The target was LptA, a lipopolysaccharide export system protein from unclassified Gammaproteobacteria.

Target sequence: MTRFVRALIWGLFAIAFPSTGANAPSPSPLPINIQADSATVSETLGKSEYFGNVVISQGDLKITAEQVTLLSDKKSLTSITALGESGEPARFERSASSARPGIIAEAKTIEYQVPLETLMLLGDALLQQGEDRYQGSRLSYNLQQGLFKVENDGTSADRINLIINPKP

Starting minibinder: DDLTLTIYNSADVQIFVNFFNEAQFITESFEREELKEILREKIKQFKEAAEELEKDPDASEELKSIVKFFYRLYKRLLKEAEN

Folding the sequences together gives this model.
Amino acid sequence: MTRFVRALIWGLFAIAFPSTGANAPSPSPLPINIQADSATVSETLGKSEYFGNVVISQGDLKITAEQVTLLSDKKSLTSITALGESGEPARFERSASSARPGIIAEAKTIEYQVPLETLMLLGDALLQQGEDRYQGSRLSYNLQQGLFKVENDGTSADRINLIINPKP
Amino acid sequence: DDLTLTIYNSADVQIFVNFFNEAQFITESFEREELKEILREKIKQFKEAAEELEKDPDASEELKSIVKFFYRLYKRLLKEAEN
Repeated sequence: MTRFVRALIWGLFAIAFPSTGANAPSPSPLPINIQADSATVSETLGKSEYFGNVVISQGDLKITAEQVTLLSDKKSLTSITALGESGEPARFERSASSARPGIIAEAKTIEYQVPLETLMLLGDALLQQGEDRYQGSRLSYNLQQGLFKVENDGTSADRINLIINPKP
Repeated sequence: DDLTLTIYNSADVQIFVNFFNEAQFITESFEREELKEILREKIKQFKEAAEELEKDPDASEELKSIVKFFYRLYKRLLKEAEN
């Protein structure tokens, strides 16, 4: 990329705001950082797919997987679907904060519904919250409420009836 | 019928993500007349960039496609904001 083209790209990144005091007109959402080897993006459906050593982070959330699909509407991200590969599960992390403990989740497939803050772990699911670890064929967890539910897919008799409600 | 952009290397994925974050920031941070004004400026910027890239013998087809993608995206966003 020539120096001329590189300067042109950086000029496109700059946003011209009205007035000198409008650096942050309202609290805006944290940016999404994405690393991947390749991507496909639909112009009108609000869908993007990222392939190869995918790392996505936003604030205290981080997702790693072989393939990730993002669905969004015109305003915001609505869902994230992460697919692991054999020997490398999809992984979802939330860093601990003063209000909520950190979590680490792994599964063959992870689905995260952003507005609902609901995490679905599908296939060889593992959820770790603090020092507590939970395993099952399917797990669901609400990040806001800390609710935990184990679901069987009809092929496993494993049942985990322990519900942990971390109340800070 | 939906147009699909395909990106085949990590550097261009990063360029796309940076432009995407900017578009999302604009649509979530501004409303009505201020939003329309900013969208018009972004349309102008991306149109000019696409024209300059067509003249540049070193510009990749992939980079041209990314810039054109955001030109069309900003045009669509402006149309929706005007409704």

All structures and binding effects described here were predicted by computation, not measured.

The first mutant combined I7K, L63I and R76I, and its predicted affinity was much lower than that of the starting design, our baseline. Binder Ile7 had paired its strand backbone with target Ala39 and rested against that residue. In the binder's third helix, Leu63 had met target Met1 and Ile9, while Arg76 only grazed the target. The mutant could not be placed reliably, so its contacts were unknown. A charged lysine may have been a poor substitute for the nonpolar Ile7.

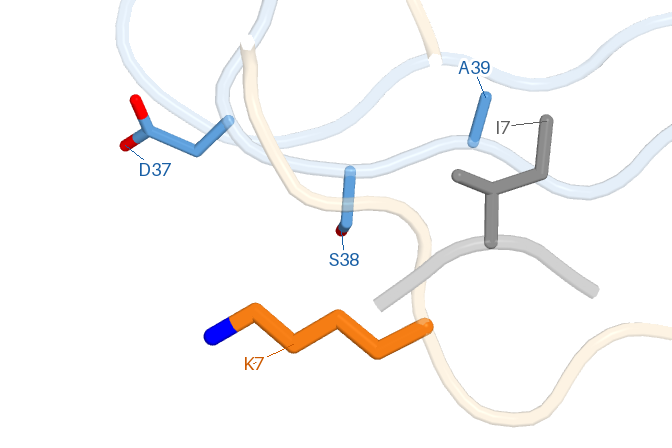
The I7K edit beside target Asp37, Ser38 and Ala39, with the old side chain gray, the new one orange and target residues blue. Here and below, any dashes link polar atoms that lie close in one sampled model; a bond that most other predictions lack is treated as absent in the text.

With T27R and F46Y, predicted affinity increased sharply. Thr27, in the binder's first helix, had made no lasting contact, whereas the longer arginine reached target Lys74 and hydrogen-bonded to its backbone. In the second helix, tyrosine lay against target Leu12 just as phenylalanine had. Elsewhere, binder Leu73 settled against target Glu43, which lost its salt bridge to binder Arg72. The arginine's reach offered a plausible explanation, though neither edit was tested alone. This mutant became the baseline.

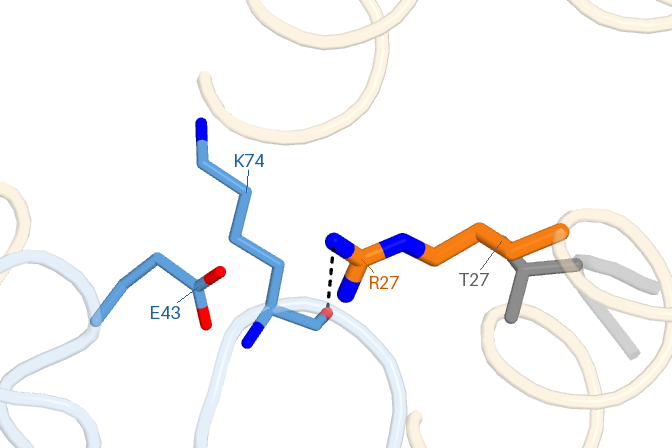
The T27R edit with target Glu43 and Lys74.

The mutant carrying N18I and L63N was predicted to bind far worse. Binder Asn18, in the first helix, had touched target Phe13, and binder Leu63 had covered target Ile9. No trustworthy pose emerged. Putting a polar amide against a hydrophobic side chain could have been costly, but the conservative isoleucine at position 63 had also been part of a losing mutant. The baseline stood.

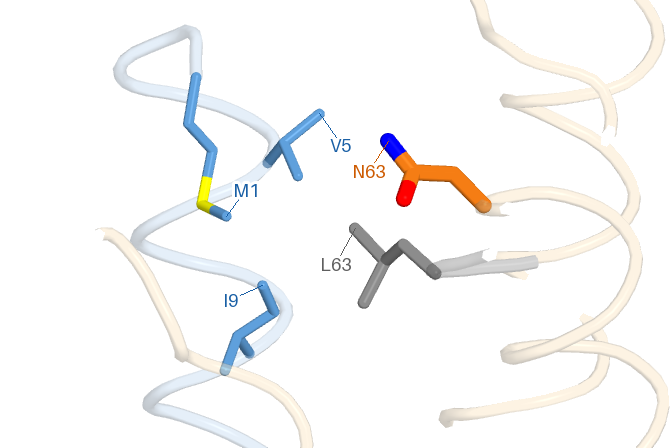
The L63N edit, laid onto the earlier design's pose, with target Met1, Val5 and Ile9.

Next came L5V, F19I and E52Y, whose predicted effect was negative. Valine preserved the binder strand's backbone pairing with target Val41, and Tyr52, in the second helix, traded the glutamate's contact with target Leu8 for Phe4 and Val5. The clearest loss was in the binder's first helix. There Phe19 had spanned target Ile9, Leu12 and Phe13, while isoleucine merely brushed Ile9 and Phe13. The smaller, branched side chain probably could not cover that hydrophobic surface. These edits were dropped.

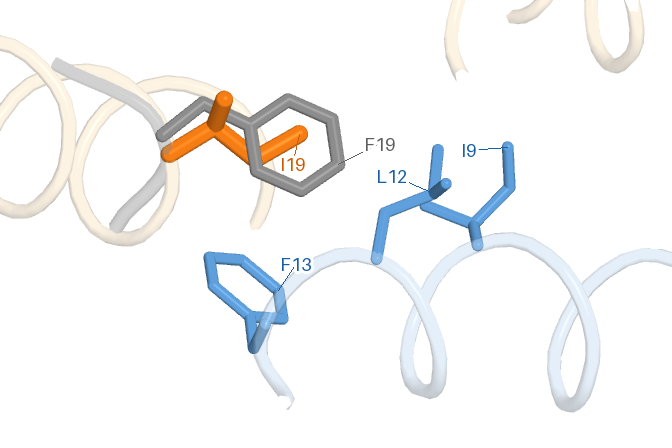
The F19I edit with target Ile9, Leu12 and Phe13.

Predicted affinity was higher with T4E, E22Q and E52A. Binder Glu22, in the first helix, had simply leaned on target Ile15. Glutamine kept that contact and added hydrogen bonds to the backbone of target Leu12, Phe13 and Ala14. Its amide can donate hydrogen bonds to carbonyls, which a charged glutamate cannot, making it a likely contributor. Glu4, on the binder's strand, sat against target Ser42 as threonine had, and Ala52 largely let go of target Leu8. All three edits entered the baseline.

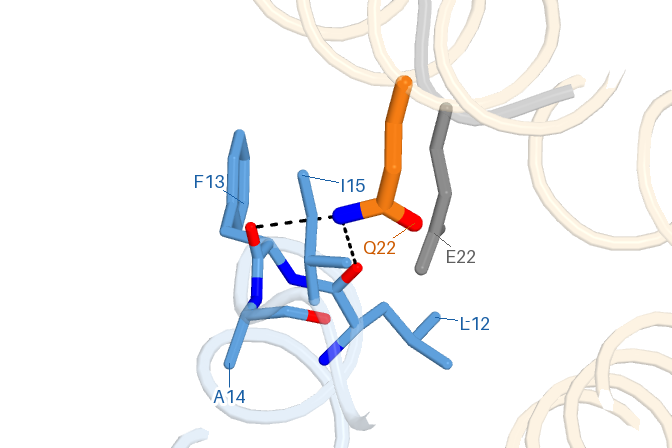
The E22Q edit with target Leu12, Phe13, Ala14 and Ile15.

Together, I7L, F30L and F69L were expected to hurt severely. Besides the contact of binder Ile7 with target Ala39, they affected Phe30, a binder loop residue lying on target Phe17 and Pro25, and Phe69, which met target Val41 from the third helix. The model found no dependable pose. Leucine is hydrophobic too, but it lacks both a flat ring and the beta branching that suits strands, so shape may have mattered. The baseline was unchanged.

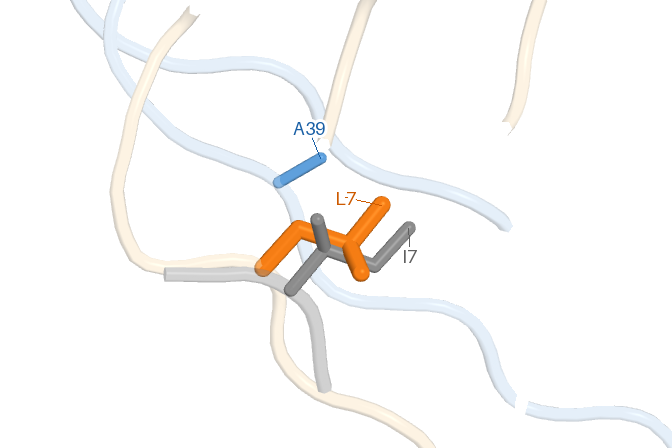
The I7L edit beside target Ala39.

For F19I, A49N and E80M, predicted affinity decreased steeply. Binder Ile19 lost the ring's hold on target Leu12 and Phe13, and Asn49, in the second helix, lost the alanine's contact with Leu12. Met80, in the third helix, found target Lys75, but the pose shifted and binder Phe30 came away from target Phe17. Removing a ring and adding a polar group beside the same hydrophobic helix probably unseated the binder. The mutant was set aside.

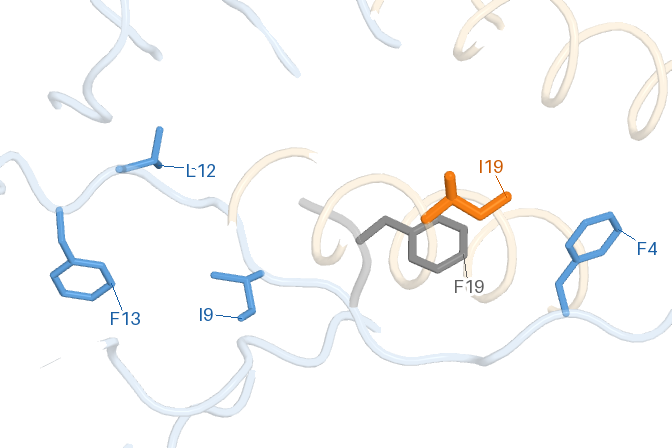
The F19I edit with target Phe4, Ile9, Leu12 and Phe13.

A mutant with L3S, R27K and E48R was predicted to bind worse. Near the binder's N-terminus, Ser3 kept the backbone pairing with target Glu43 and hydrogen-bonded to Thr44, but gave up the leucine's packing against Glu43. Binder Leu73 left that glutamate as well. Arg27 made only a glancing contact in this baseline, as did its lysine replacement, while Arg48 in the second helix reached target Leu8. A new salt bridge from binder Arg76 to target Glu43 apparently did not compensate for the lost packing, and the baseline stayed.

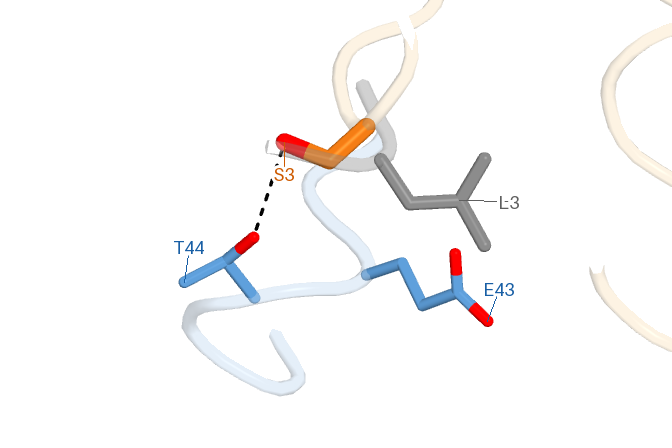
The L3S edit with target Glu43 and Thr44.

The predicted effect of E4L, F19W and I38Y was strongly negative. Binder Leu4 still touched target Ser42, but Trp19 held neither Leu12 nor Phe13 of the target, and neighboring binder Asn18 also lost Phe13. In the second helix, Tyr38 gave up the isoleucine's contact with target Pro18. A larger aromatic was thus no automatic replacement for Phe19, perhaps because the indole did not fit the same space. None of these edits was kept.

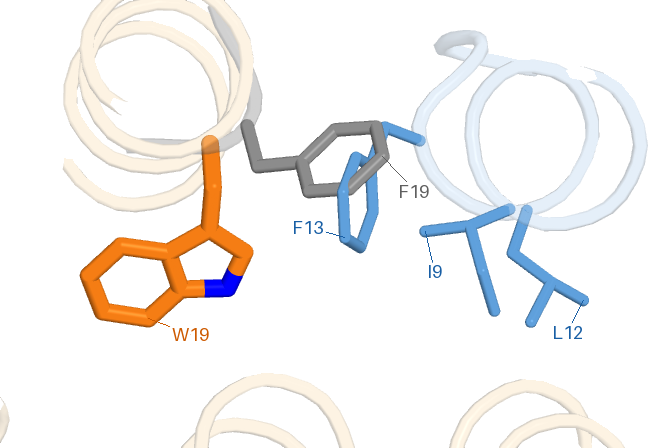
The F19W edit with target Ile9, Leu12 and Phe13.

With K42T, Y46F and E48K, all in the binder's second helix, predicted affinity was essentially unchanged. Threonine exchanged the lysine's hydrogen bond to the backbone of target Ala14 for packing on Ile15. Phe46 touched target Leu12 and now Ile15, and Lys48 reached Leu8, while binder Gln22 and Phe25 lost their packing on Ile15. Gains and losses seemed to cancel, and the result suggested that the hydroxyl of Tyr46 was dispensable. The baseline was retained.

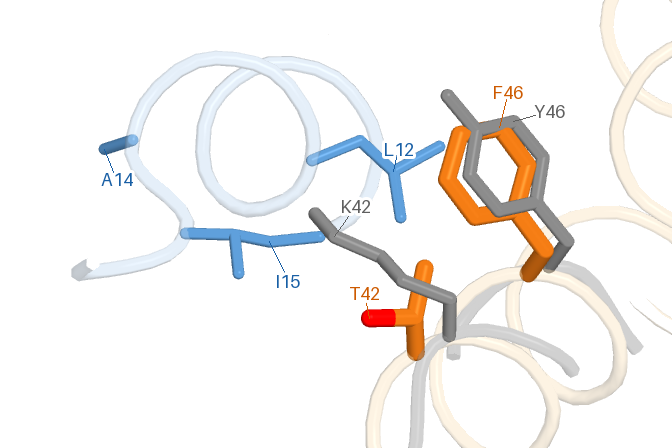
The K42T and Y46F edits with target Leu12, Ala14 and Ile15.

Combining E4A, I7K and E80A gave a much lower predicted affinity, with no reliable pose. Binder Glu80 had no steady partner to lose, but Glu4 and Ile7 both belonged to the strand, facing target Ser42 and Ala39. Every mutant that replaced Ile7 had now lacked a credible placement. That pointed toward isoleucine as an anchor for the strand pairing, although other edits always accompanied its loss. The baseline carried on.

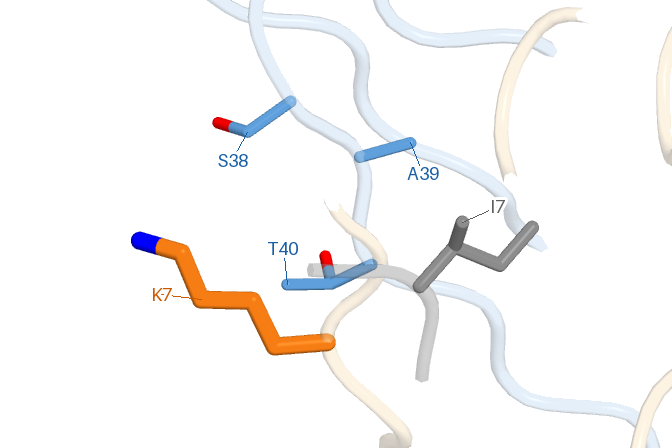
The I7K edit with target Ser38, Ala39 and Thr40.

The edits K42S, L53V and R76L were expected to hurt. In the binder's second helix, Ser42 lost the hydrogen bond to target Ala14, without the packing that threonine had offered. Val53 scarcely reached target Val5 and Ile9, on which leucine had rested. Binder position 76 went from a marginal contact to no steady one. Shortening the side chains that faced the target's helix and adjoining loop probably loosened the fit, and the mutant was discarded.

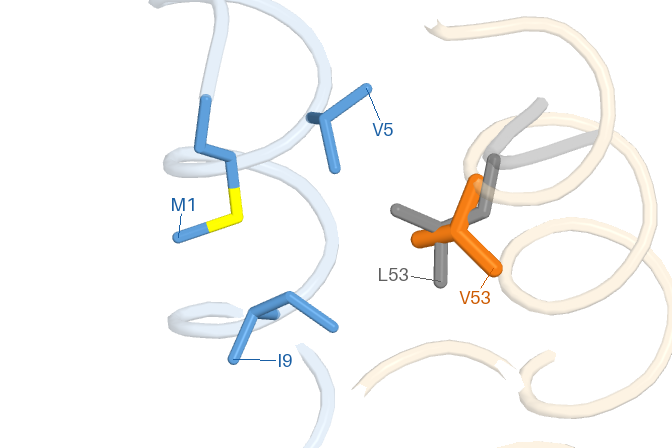
The L53V edit with target Met1, Val5 and Ile9.

Predicted affinity also decreased with E4T, F19A and E37I. Binder Thr4 maintained the contact with target Ser42, while Ile37, in the second helix, lost the glutamate's contact with target Pro18. Ala19 still touched target Phe13 but no longer Leu12, and binder Gln22 lost its hydrogen bonds to both. Phe19 may therefore have helped hold this stretch of the target in place for its neighbors. The baseline remained.

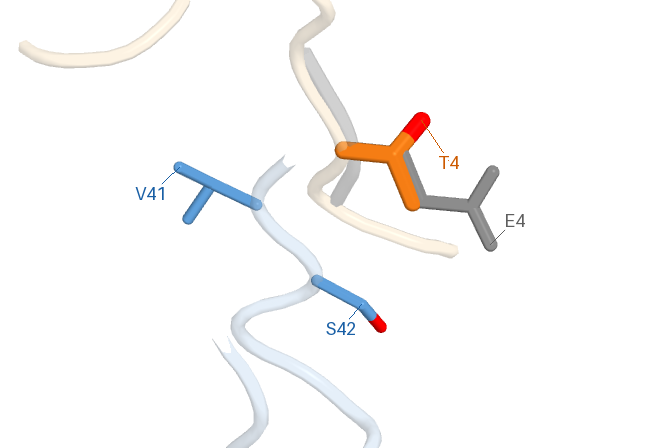
The E4T edit with target Val41 and Ser42.

The mutant bearing V13A, V17S and F30L was predicted to bind much worse. In the binder's first helix, Val13 had nestled against target Ala36, Ser38 and Tyr50, and Val17 against Ile34. Phe30 again lost the ring that had met target Phe17 and Pro25. With no convincing pose, the new contacts could not be read, but each edit reduced nonpolar surface, which plausibly explained the loss. These edits went no further.

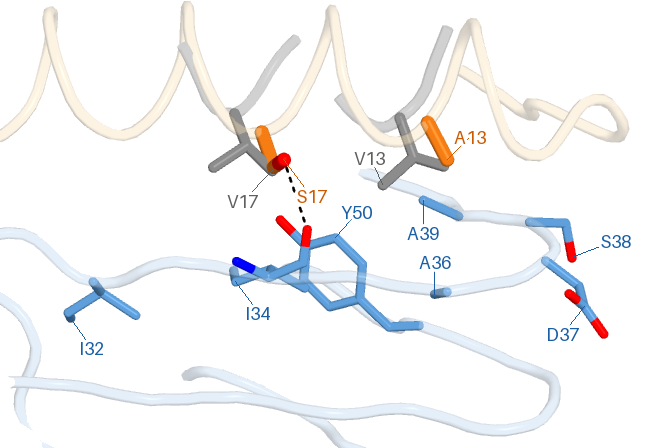
The V13A and V17S edits with target Ile32, Ile34, Ala36, Ser38 and Tyr50.

For F16Y, A49L and L77R, the predicted effect was positive. Binder Ala49 had touched only target Leu12, whereas leucine extended across Leu8, Ile9 and Leu12. Tyr16, in the first helix, kept the ring's contact with target Val41, and position 77, in the third, stayed clear of the target. Hydrogen bonds from binder Gln22 to target Phe13 and from binder Lys42 to target Ala14 disappeared. Fuller coverage of the hydrophobic helix was the likeliest source of the gain, and all three edits joined the baseline.

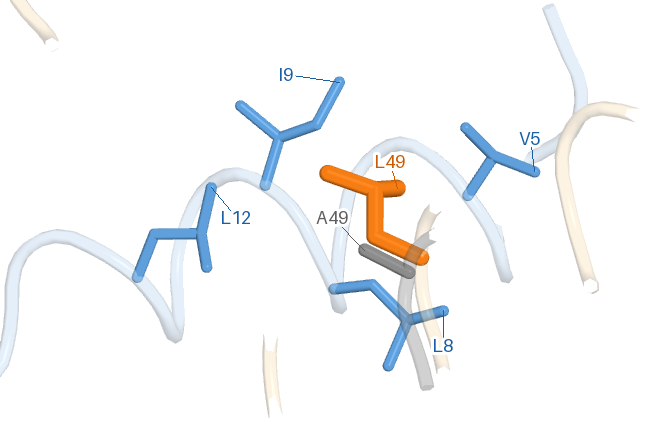
The A49L edit with target Val5, Leu8, Ile9 and Leu12.

With L49M and L73A, predicted affinity was far lower. Binder Met49 reached the same target residues as leucine, while Ala73 withdrew almost entirely from target Glu43. Binder Phe19 and Lys42 lost their contacts with target Leu12, and binder Phe25 lost target Ile15. A more flexible methionine or the space left by Leu73 may have disturbed the fit, but the contacts did not fully explain so large a drop. The baseline was kept.

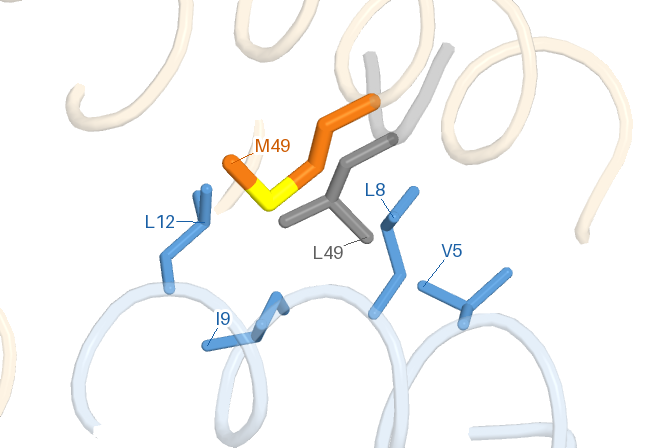
The L49M edit with target Val5, Leu8, Ile9 and Leu12.

The best design overall thus carried T4E, F16Y, E22Q, T27R, F46Y, A49L, E52A and L77R. It was predicted to bind far better than the start, with a confidently modelled interface.

Final sequence: DDLELTIYNSADVQIYVNFFNQAQFIRESFEREELKEILREKIKQYKELAEALEKDPDASEELKSIVKFFYRLYKRRLKEAEN

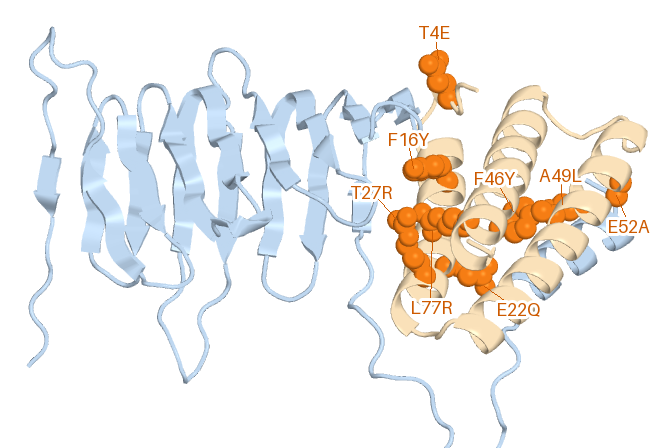
The whole final complex, with the target pale blue, the binder pale orange and side chains that differ from the start shown as orange spheres.

So what did this target want? With the caution that edits always came in groups, the predictions favored a binder strand paired with target Ala39, Val41 and Glu43, with isoleucine at binder position 7 and leucines at 3 and 73 against Glu43. They favored well-fitted hydrophobic cover for the target's N-terminal helix, from binder Phe19, Leu49, Leu53 and Leu63, with either phenylalanine or tyrosine at 46. Binder Val13 and Val17 supplied nonpolar contacts at target Ser38 and Ile34, and the rings of binder Phe25 and Phe30 met target Phe17. The favored polar edits, binder Gln22 and Arg27, could donate hydrogen bonds to exposed target backbone. The predictions argued against replacing Ile7, Phe19 or Phe30, even with other hydrophobic residues, and against shrinking the nonpolar contact residues or making them polar.